The target is a HIT (histidine triad) family protein from Erysipelothrix sp. The site considered here is a surface where a helix lies beside beta strands, with a mixture of nonpolar, polar and charged side chains.

Target sequence: MCIFCKIINKELDSETVYEDKDVIAIMDLNPLTKGHTLVIPKVHYKNILDTPPEVLKKVMVVAQKLAIQYMDTLKMEGFNLVVNNNSVAQQAVDHLHVHIIPRYNKDEINYLSKAK

The starting design is a helical minibinder of 76 residues: RSEKELRRIMRELREAAKNGDKEGMREALKKIKDGFYDDTDISIYLNAVRFALSKKQRKLLKKLAKEFGLEEYLQQ

Structure prediction before any mutation:
């Protein structure tokens, strides 16, 4: 049972932002920025490769609506939505999760930039 | 039903809660109750507002939301 399944089953504590019958949204324990959120389907799928489209739609709508609200509540200036698929793309937990990564002016994150 | 209108009402609610303005909070909550907004939108947006509030402000929001039958949308 993966760590997100344990959180969904209330076997581990989490800082839950939103939850319904299909989806849970929790704060990342090691946030890249203030407000870094994970949006997670309650049914276990590894990543987008094996996730039914109807499940992916529900997850992405929740992510979208949370990000819209975060523009007001976190005063973030932008955001990234990220899904890491397989270990080469830095997927660390084998349960689909969509990152909402709030971005702030001069947050010093070089996301997707090439190191020099 | 307008998502832009709901977003504006949620800003009003958040600002009232931050200022301890109970009547402003009731006004915003009544607009949410009386509107024909999507239940999913209400749930997501109320919880995003709740999460932006202090512990004391969350307790007040829960209390006032109950007056309008909206407590069911709020995370524990």
């Amino acid at each position: 049972m993966c760590i997100f399944c344990k959180i969904i089953n209330k076997e581990l504590d989490s800082e839950t932002v939103y939850e319904d019958k299909d989806v849970i949204a929790i704060m990342d324990l090691n946030p890249l920025t203030k407000g870094h959120t994970l949006v997670i389907p309650k049914v276990h799928y590894k990543n987008i490769l094996d996730t039914p489209p109807e499940v992916l739609k529900k997850v992405m709508v929740v992510a979208q609506k949370l990000a819209i609200q975060y523009m007001d509540t976190l005063k973030m200036e932008g955001f990234n939505l990220v899904v890491n698929n397989n270990s080469v793309a830095q997927q660390a937990v084998d349960h689909l999760h969509v990152h909402i990564i709030p971005r702030y002016n001069k947050d010093e994150i070089n996301y997707l930039s090439k190191a020099k | 039903r307008s998502e832009k209108e709901l977003r504006r009402i949620m800003r009003e609610l958040r600002e009232a809660a931050k200022n301890g303005d109970k009547e402003g909070m009731r006004e915003a909550l009544k607009k949410i109750k009386d509107g024909f907004y999507d239940d999913t939108d209400i749930s997501i947006y109320l919880n995003a507002v709740r999460f932006a509030l202090s512990k004391k402000q969350r307790k007040l929001l829960k209390k006032l939301a109950k007056e309008f039958g909206l407590e069911e949308y709020l995370q524990q």

All structures here are computed, and every change in binding reflects how a structure prediction model rates a variant's interface, with nothing measured. The starting design, which the model cannot place reliably on the target, is the current lead until a variant surpasses it.

Q: Trial 1 makes Ala48Tyr and Phe51Leu in binder helix 3, where neither original residue has dependable contacts. How does the variant fare?

A: It is inferior by the score. Its placement is also uncertain, so contacts cannot explain the result, and neither mutation can be blamed alone.

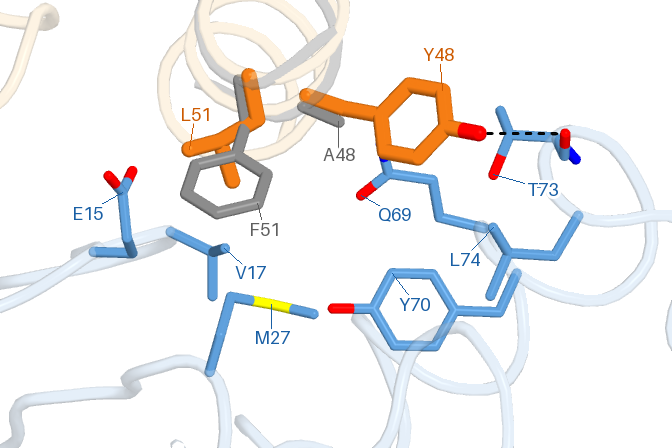
Ala48Tyr and Phe51Leu near target Val17, Tyr70 and Thr73, with the old binder laid onto the new pose, old side chains gray, new ones orange and target residues blue. These views use one predicted model apiece and draw its polar contacts as dashes; a bond that most other predictions lack is treated as absent in the text.

Q: Trial 2 shortens a helix 3 side chain with Ile44Val. The isoleucine has no established partner. What follows?

A: The predicted effect is negative. The binder still has no settled position, leaving it unclear why the missing methyl group matters.

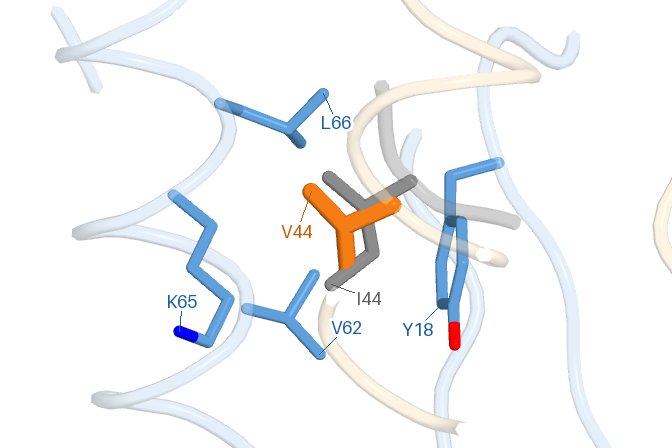
Ile44Val with target Tyr18, Val62, Lys65 and Leu66.

Q: Trial 3 combines Ile44Val with Val49Leu, again in helix 3 of the unplaced starting design. What does the pair do?

A: It is predicted to be harmless, scoring about the same, and is not kept. The model does now place the binder, with Val44 against target Tyr18, Lys65, Leu66 and Gln69, and Leu49 grazing target Thr73. Since Ile44Val alone is unfavorable, the larger leucine appears to offset its cost.

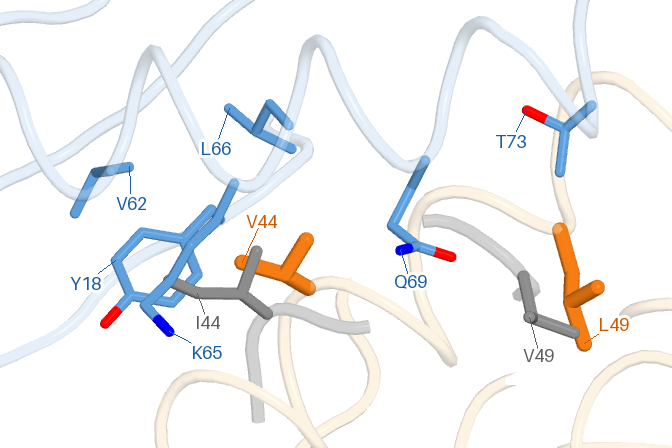
Ile44Val and Val49Leu with target Tyr18, Lys65, Leu66, Gln69 and Thr73.

Q: Trial 4 removes a helix 1 charge with Arg7Gln and puts a flexible side chain in helix 3 with Ile44Met. Neither old residue has reliable contacts. What happens?

A: Predicted affinity is lower. The variant has no trustworthy placement, so the cause stays open.

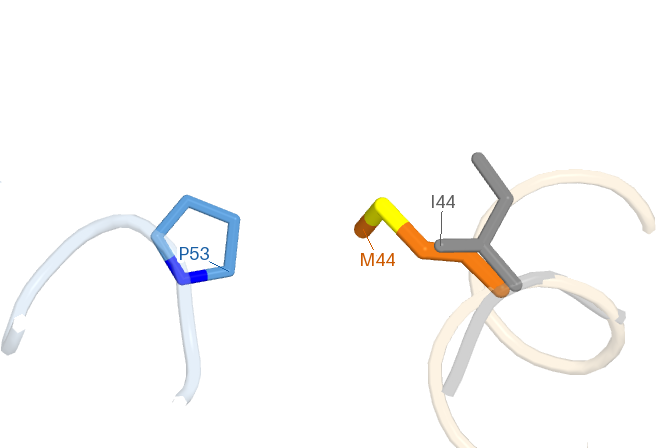
Ile44Met near target Pro53, with the old binder laid onto the new pose.

Q: Trial 5 makes Phe51Val, replacing an aromatic ring in helix 3 whose partners are undetermined. What is the result?

A: The mutation is predicted to be helpful and gives a new current lead. The binder takes a defined position, with Val51 resting on target Val17 and Tyr70. A compact nonpolar group may fit between the target's strand and helix more easily than a ring. Leucine here has been tried only alongside Ala48Tyr, so it offers no clean comparison.

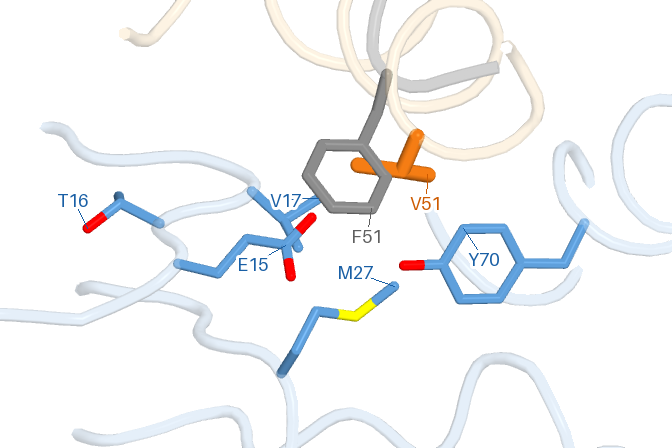
Phe51Val with target Val17, Met27 and Tyr70.

Q: Trial 6 adds Ser43Ala and Leu46Met in helix 3. Ser43 lies against target Tyr18, while Leu46 makes no lasting contact. How do they compare with the current lead?

A: The variant is superior by the score, and both mutations are carried forward. Ala43 still meets target Tyr18, and Met46 has no steady partner. Alanine favors helices and may suit an aromatic neighbor better than serine does, though the two mutations' contributions are not separated.

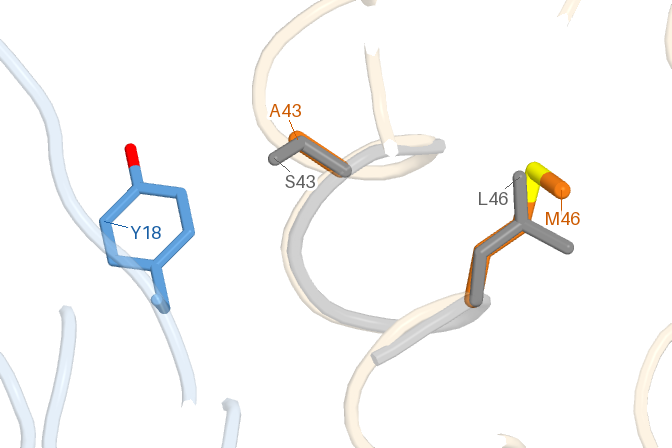
Ser43Ala and Leu46Met with target Tyr18.

Q: Trial 7 makes Ala48Pro in helix 3. The alanine sits against target Gln69 and Tyr70, and its backbone hydrogen-bonds to target Thr73. What does proline do?

A: It is predicted to be very harmful, and the binder's position becomes uncertain. Proline lacks the backbone hydrogen that helical bonding requires, so it probably distorts helix 3 where it meets the target.

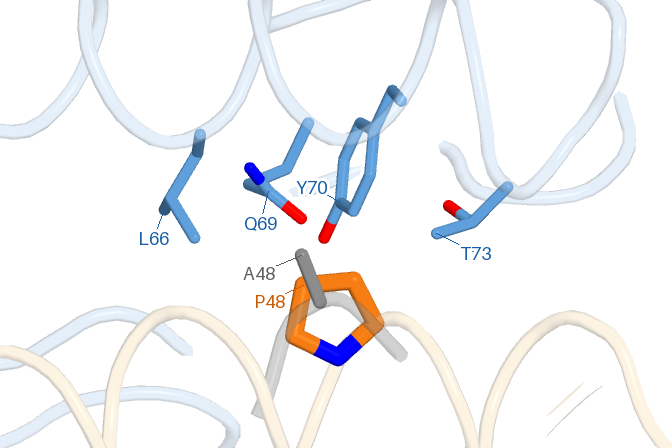
Ala48Pro with target Leu66, Gln69, Tyr70 and Thr73.

Q: Trial 8 makes Gln75Val in the loop at the binder's end, where the glutamine lies along target Thr16, Val17 and Tyr18. Which way does the prediction move?

A: Predicted affinity is much lower. Val75 touches target Thr16, Tyr18 and Glu19. Elsewhere, binder Arg11 stops packing against target Asp72, and binder Arg14 loses both its hydrogen bond to the target's Thr73 backbone and its contact with target Lys75. A short, nonpolar side chain may suit this strand poorly and shift the whole binder.

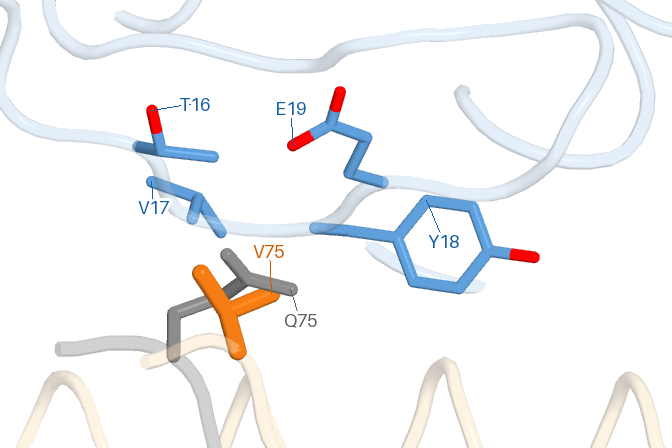
Gln75Val with target Thr16, Val17, Tyr18 and Glu19.

Q: Trial 9 makes Arg50Val in helix 3. The arginine hydrogen-bonds to the backbone of target Thr16. What is the effect?

A: The predicted effect is negative. Val50 has no persistent contact, although binder Asn47 gains a hydrogen bond to the target's Val17 backbone and binder Val51 reaches target Leu74. These gains apparently cannot replace a long side chain that donates a hydrogen bond to the strand.

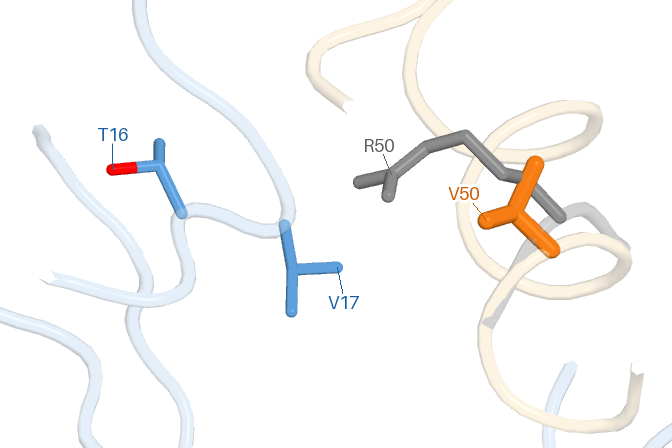
Arg50Val with target Thr16 and Val17.

Q: Trial 10 joins Ala48Pro and Gln75Val. Ala48 contacts target Gln69, Tyr70 and Thr73, and Gln75 contacts target Thr16, Val17 and Tyr18. How do the mutations behave together?

A: The combination is far inferior by the score, and the model cannot settle on a placement. Each mutation is strongly unfavorable alone, and neither appears to compensate for the other.

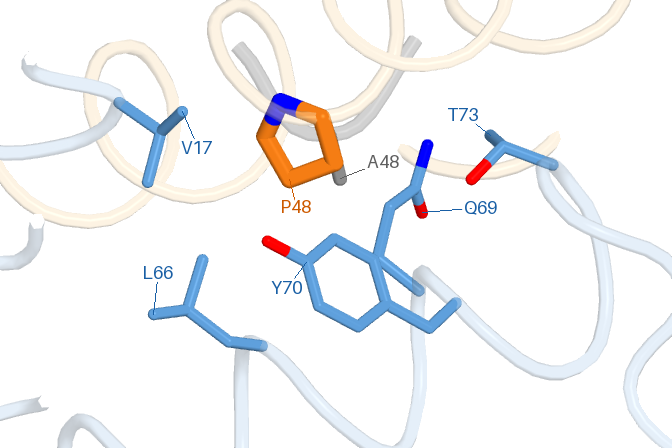
Ala48Pro with target Val17, Gln69, Tyr70 and Thr73.

Q: Trial 11 makes Arg11Lys and Lys18Glu in helix 1. Arg11 forms a salt bridge with target Asp72, while Lys18 has no regular partner. What comes of this?

A: Predicted affinity is higher, and both mutations enter the current lead. Lys11 keeps the bridge, and Glu18 brushes target Lys75. New salt bridges link binder Glu3 to target Lys65 and binder Arg14 to target Asp72. Meanwhile, binder Arg7 loses its bridge to Asp72, and Arg14 gives up its hydrogen bond to target Thr73 and its packing against target Lys75. Better charge matching along helix 1 is a plausible reason, but neither mutation is tested alone.

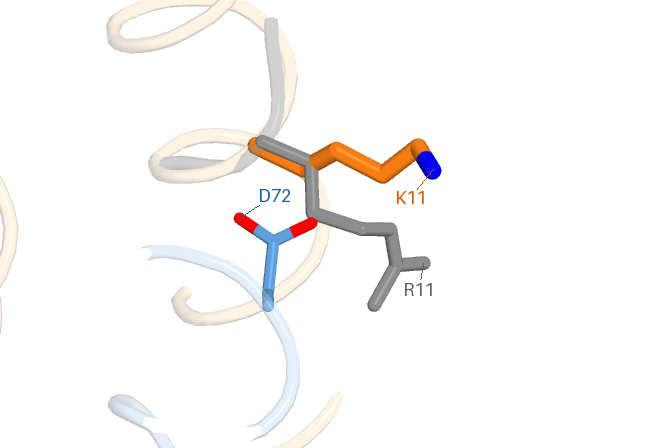
Arg11Lys with target Asp72.

Q: Trial 12 pairs Glu27Ala in helix 2 with Ala48Pro in helix 3. Glu27 has no steady contact, whereas Ala48 meets target Gln69, Tyr70 and Thr73. How does this variant do?

A: The predicted effect is strongly negative, and no reliable placement remains. Proline is the likely cause, since it gives the same result by itself in trial 7.

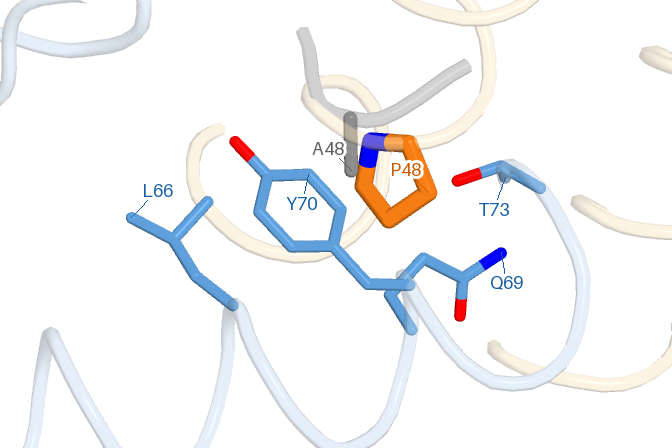
Ala48Pro near target Gln69, Tyr70 and Thr73, with the variant laid onto the earlier design's pose.

Q: Trial 13 makes Lys33Ala in helix 2 and Tyr73Leu in the binder's terminal loop. Neither old residue consistently touches the target. What is the outcome?

A: The pair is predicted to be helpful and is kept. Neither new residue has a steady partner either, so contacts do not explain the gain. An effect on the binder's own fold is possible.

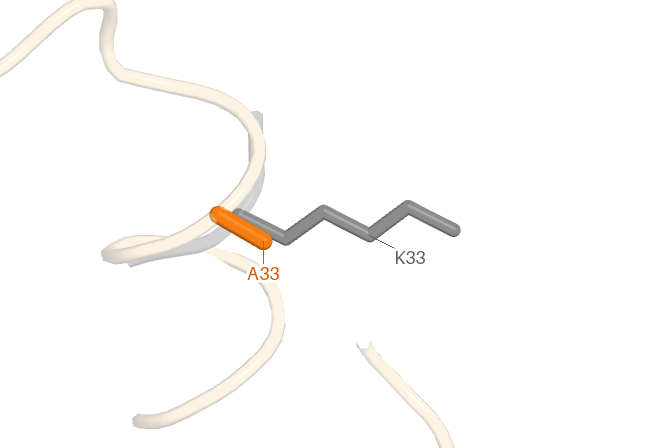
Lys33Ala, with no target residue close enough to be drawn.

Q: Trial 14 introduces charges with Met10Glu in helix 1 and Ala52Lys in helix 3. Met10 lightly touches target Gln69, and Ala52 rests on target Thr73. How does the prediction respond?

A: Predicted affinity is far lower, and the binder loses its defined position. Lysine may be too large for the space beside target Thr73, or glutamate may disrupt nonpolar packing around binder position 10. The trial cannot distinguish these possibilities.

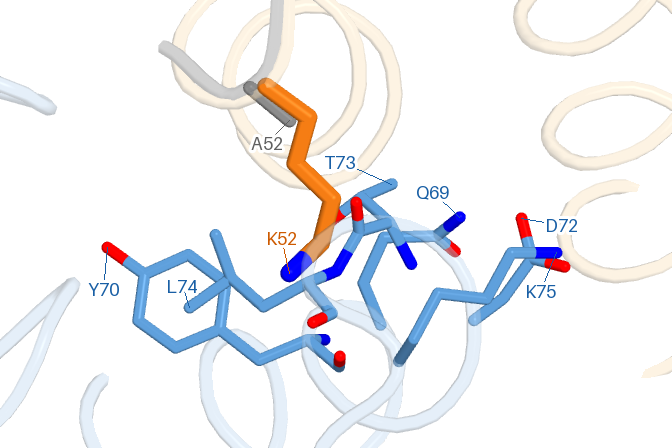
Ala52Lys near target Asp72, Thr73 and Leu74, with the variant laid onto the earlier design's pose.

Q: Trial 15 makes Asn47Leu in helix 3, where the asparagine lies against target Val17. What does a nonpolar replacement do?

A: It is predicted to be very harmful, leaving the binder without a dependable placement. Asparagine's smaller, polar amide may suit the nearby strand backbone better than leucine does, even though the neighboring side chain is nonpolar.

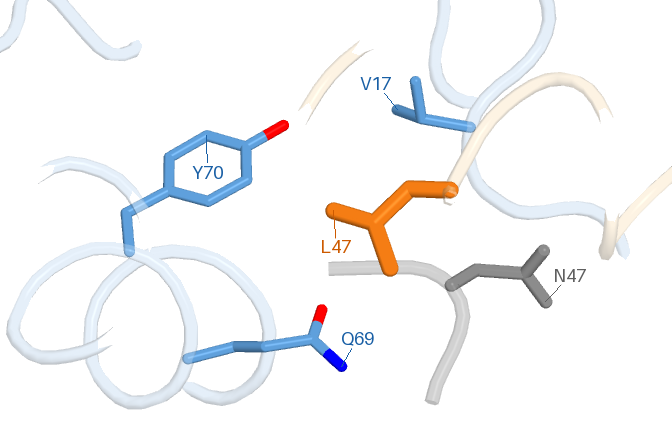
Asn47Leu with target Val17, Gln69 and Tyr70.

Q: Trial 16 makes Gln75Leu in the terminal loop. In the current lead, the glutamine touches target Thr16 and Tyr18. How does leucine compare?

A: It is inferior by the score. Leu75 keeps both partners, but target Thr73 loses its hydrogen bond with the binder's Ala48 backbone and its contact with binder Val49. As with valine, distant contacts suffer, suggesting that the polar glutamine helps set how the binder sits.

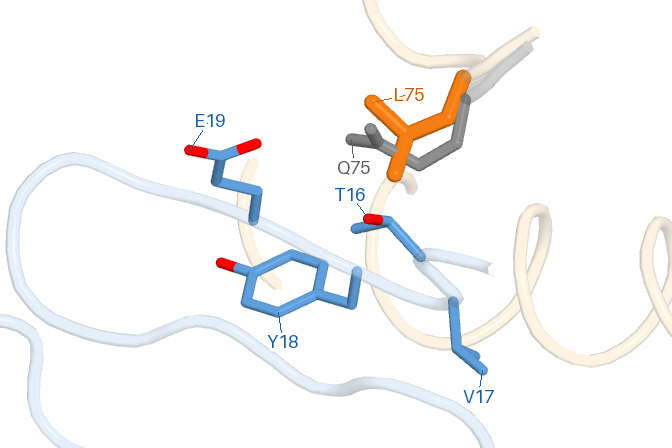
Gln75Leu with target Thr16, Val17, Tyr18 and Glu19.

The best design overall comes from trial 13 and carries Arg11Lys, Lys18Glu, Lys33Ala, Ser43Ala, Leu46Met, Phe51Val and Tyr73Leu. It is far superior to the start by the score, and its interface is predicted with confidence.

Final sequence: RSEKELRRIMKELREAAENGDKEGMREALKKIADGFYDDTDIAIYMNAVRVALSKKQRKLLKKLAKEFGLEELLQQ

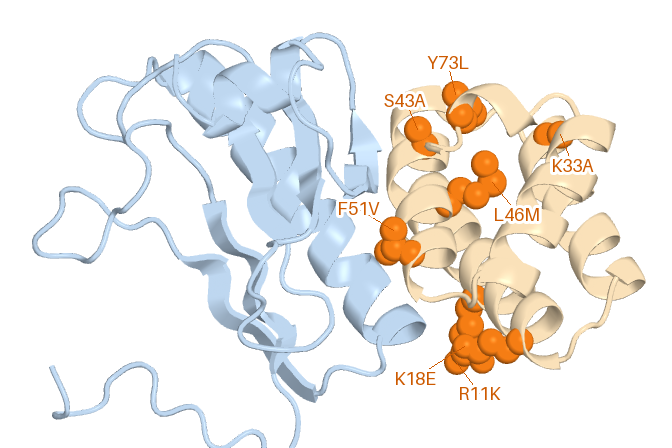
The whole final complex, with the target pale blue, the binder pale orange and side chains that differ from the start as orange spheres.

The predictions favor a binder whose helix 3 spans the target's strand and helix with mostly compact, nonpolar side chains. Binder Ala43 and Ile44 cover target Tyr18, with Ile44 also reaching target Lys65 and Leu66, and binder Tyr45 lies on target Lys65 and Gln69. Binder Ala48 fits against target Gln69 and Tyr70, binder Val49 and Ala52 against target Thr73, and binder Val51 against target Val17 and Met27.

Around this core, they favor polar residues. Binder Asn47 and Gln75 line the strand, and binder Arg50 hydrogen-bonds to the backbone of target Thr16 and Val17. Complementary charges complete the interface, with binder Glu3 and Asp41 facing target Lys65, binder Lys11 and Arg14 facing target Asp72, and binder Arg58 facing target Glu15.

In the binder, the predictions disfavor proline at position 48, phenylalanine at 51, valine alone at 44, and the nonpolar replacements tried at 47, 50 and 75. Tyrosine at 48 and charges at 10 and 52 also look risky, though that evidence comes only from paired mutations.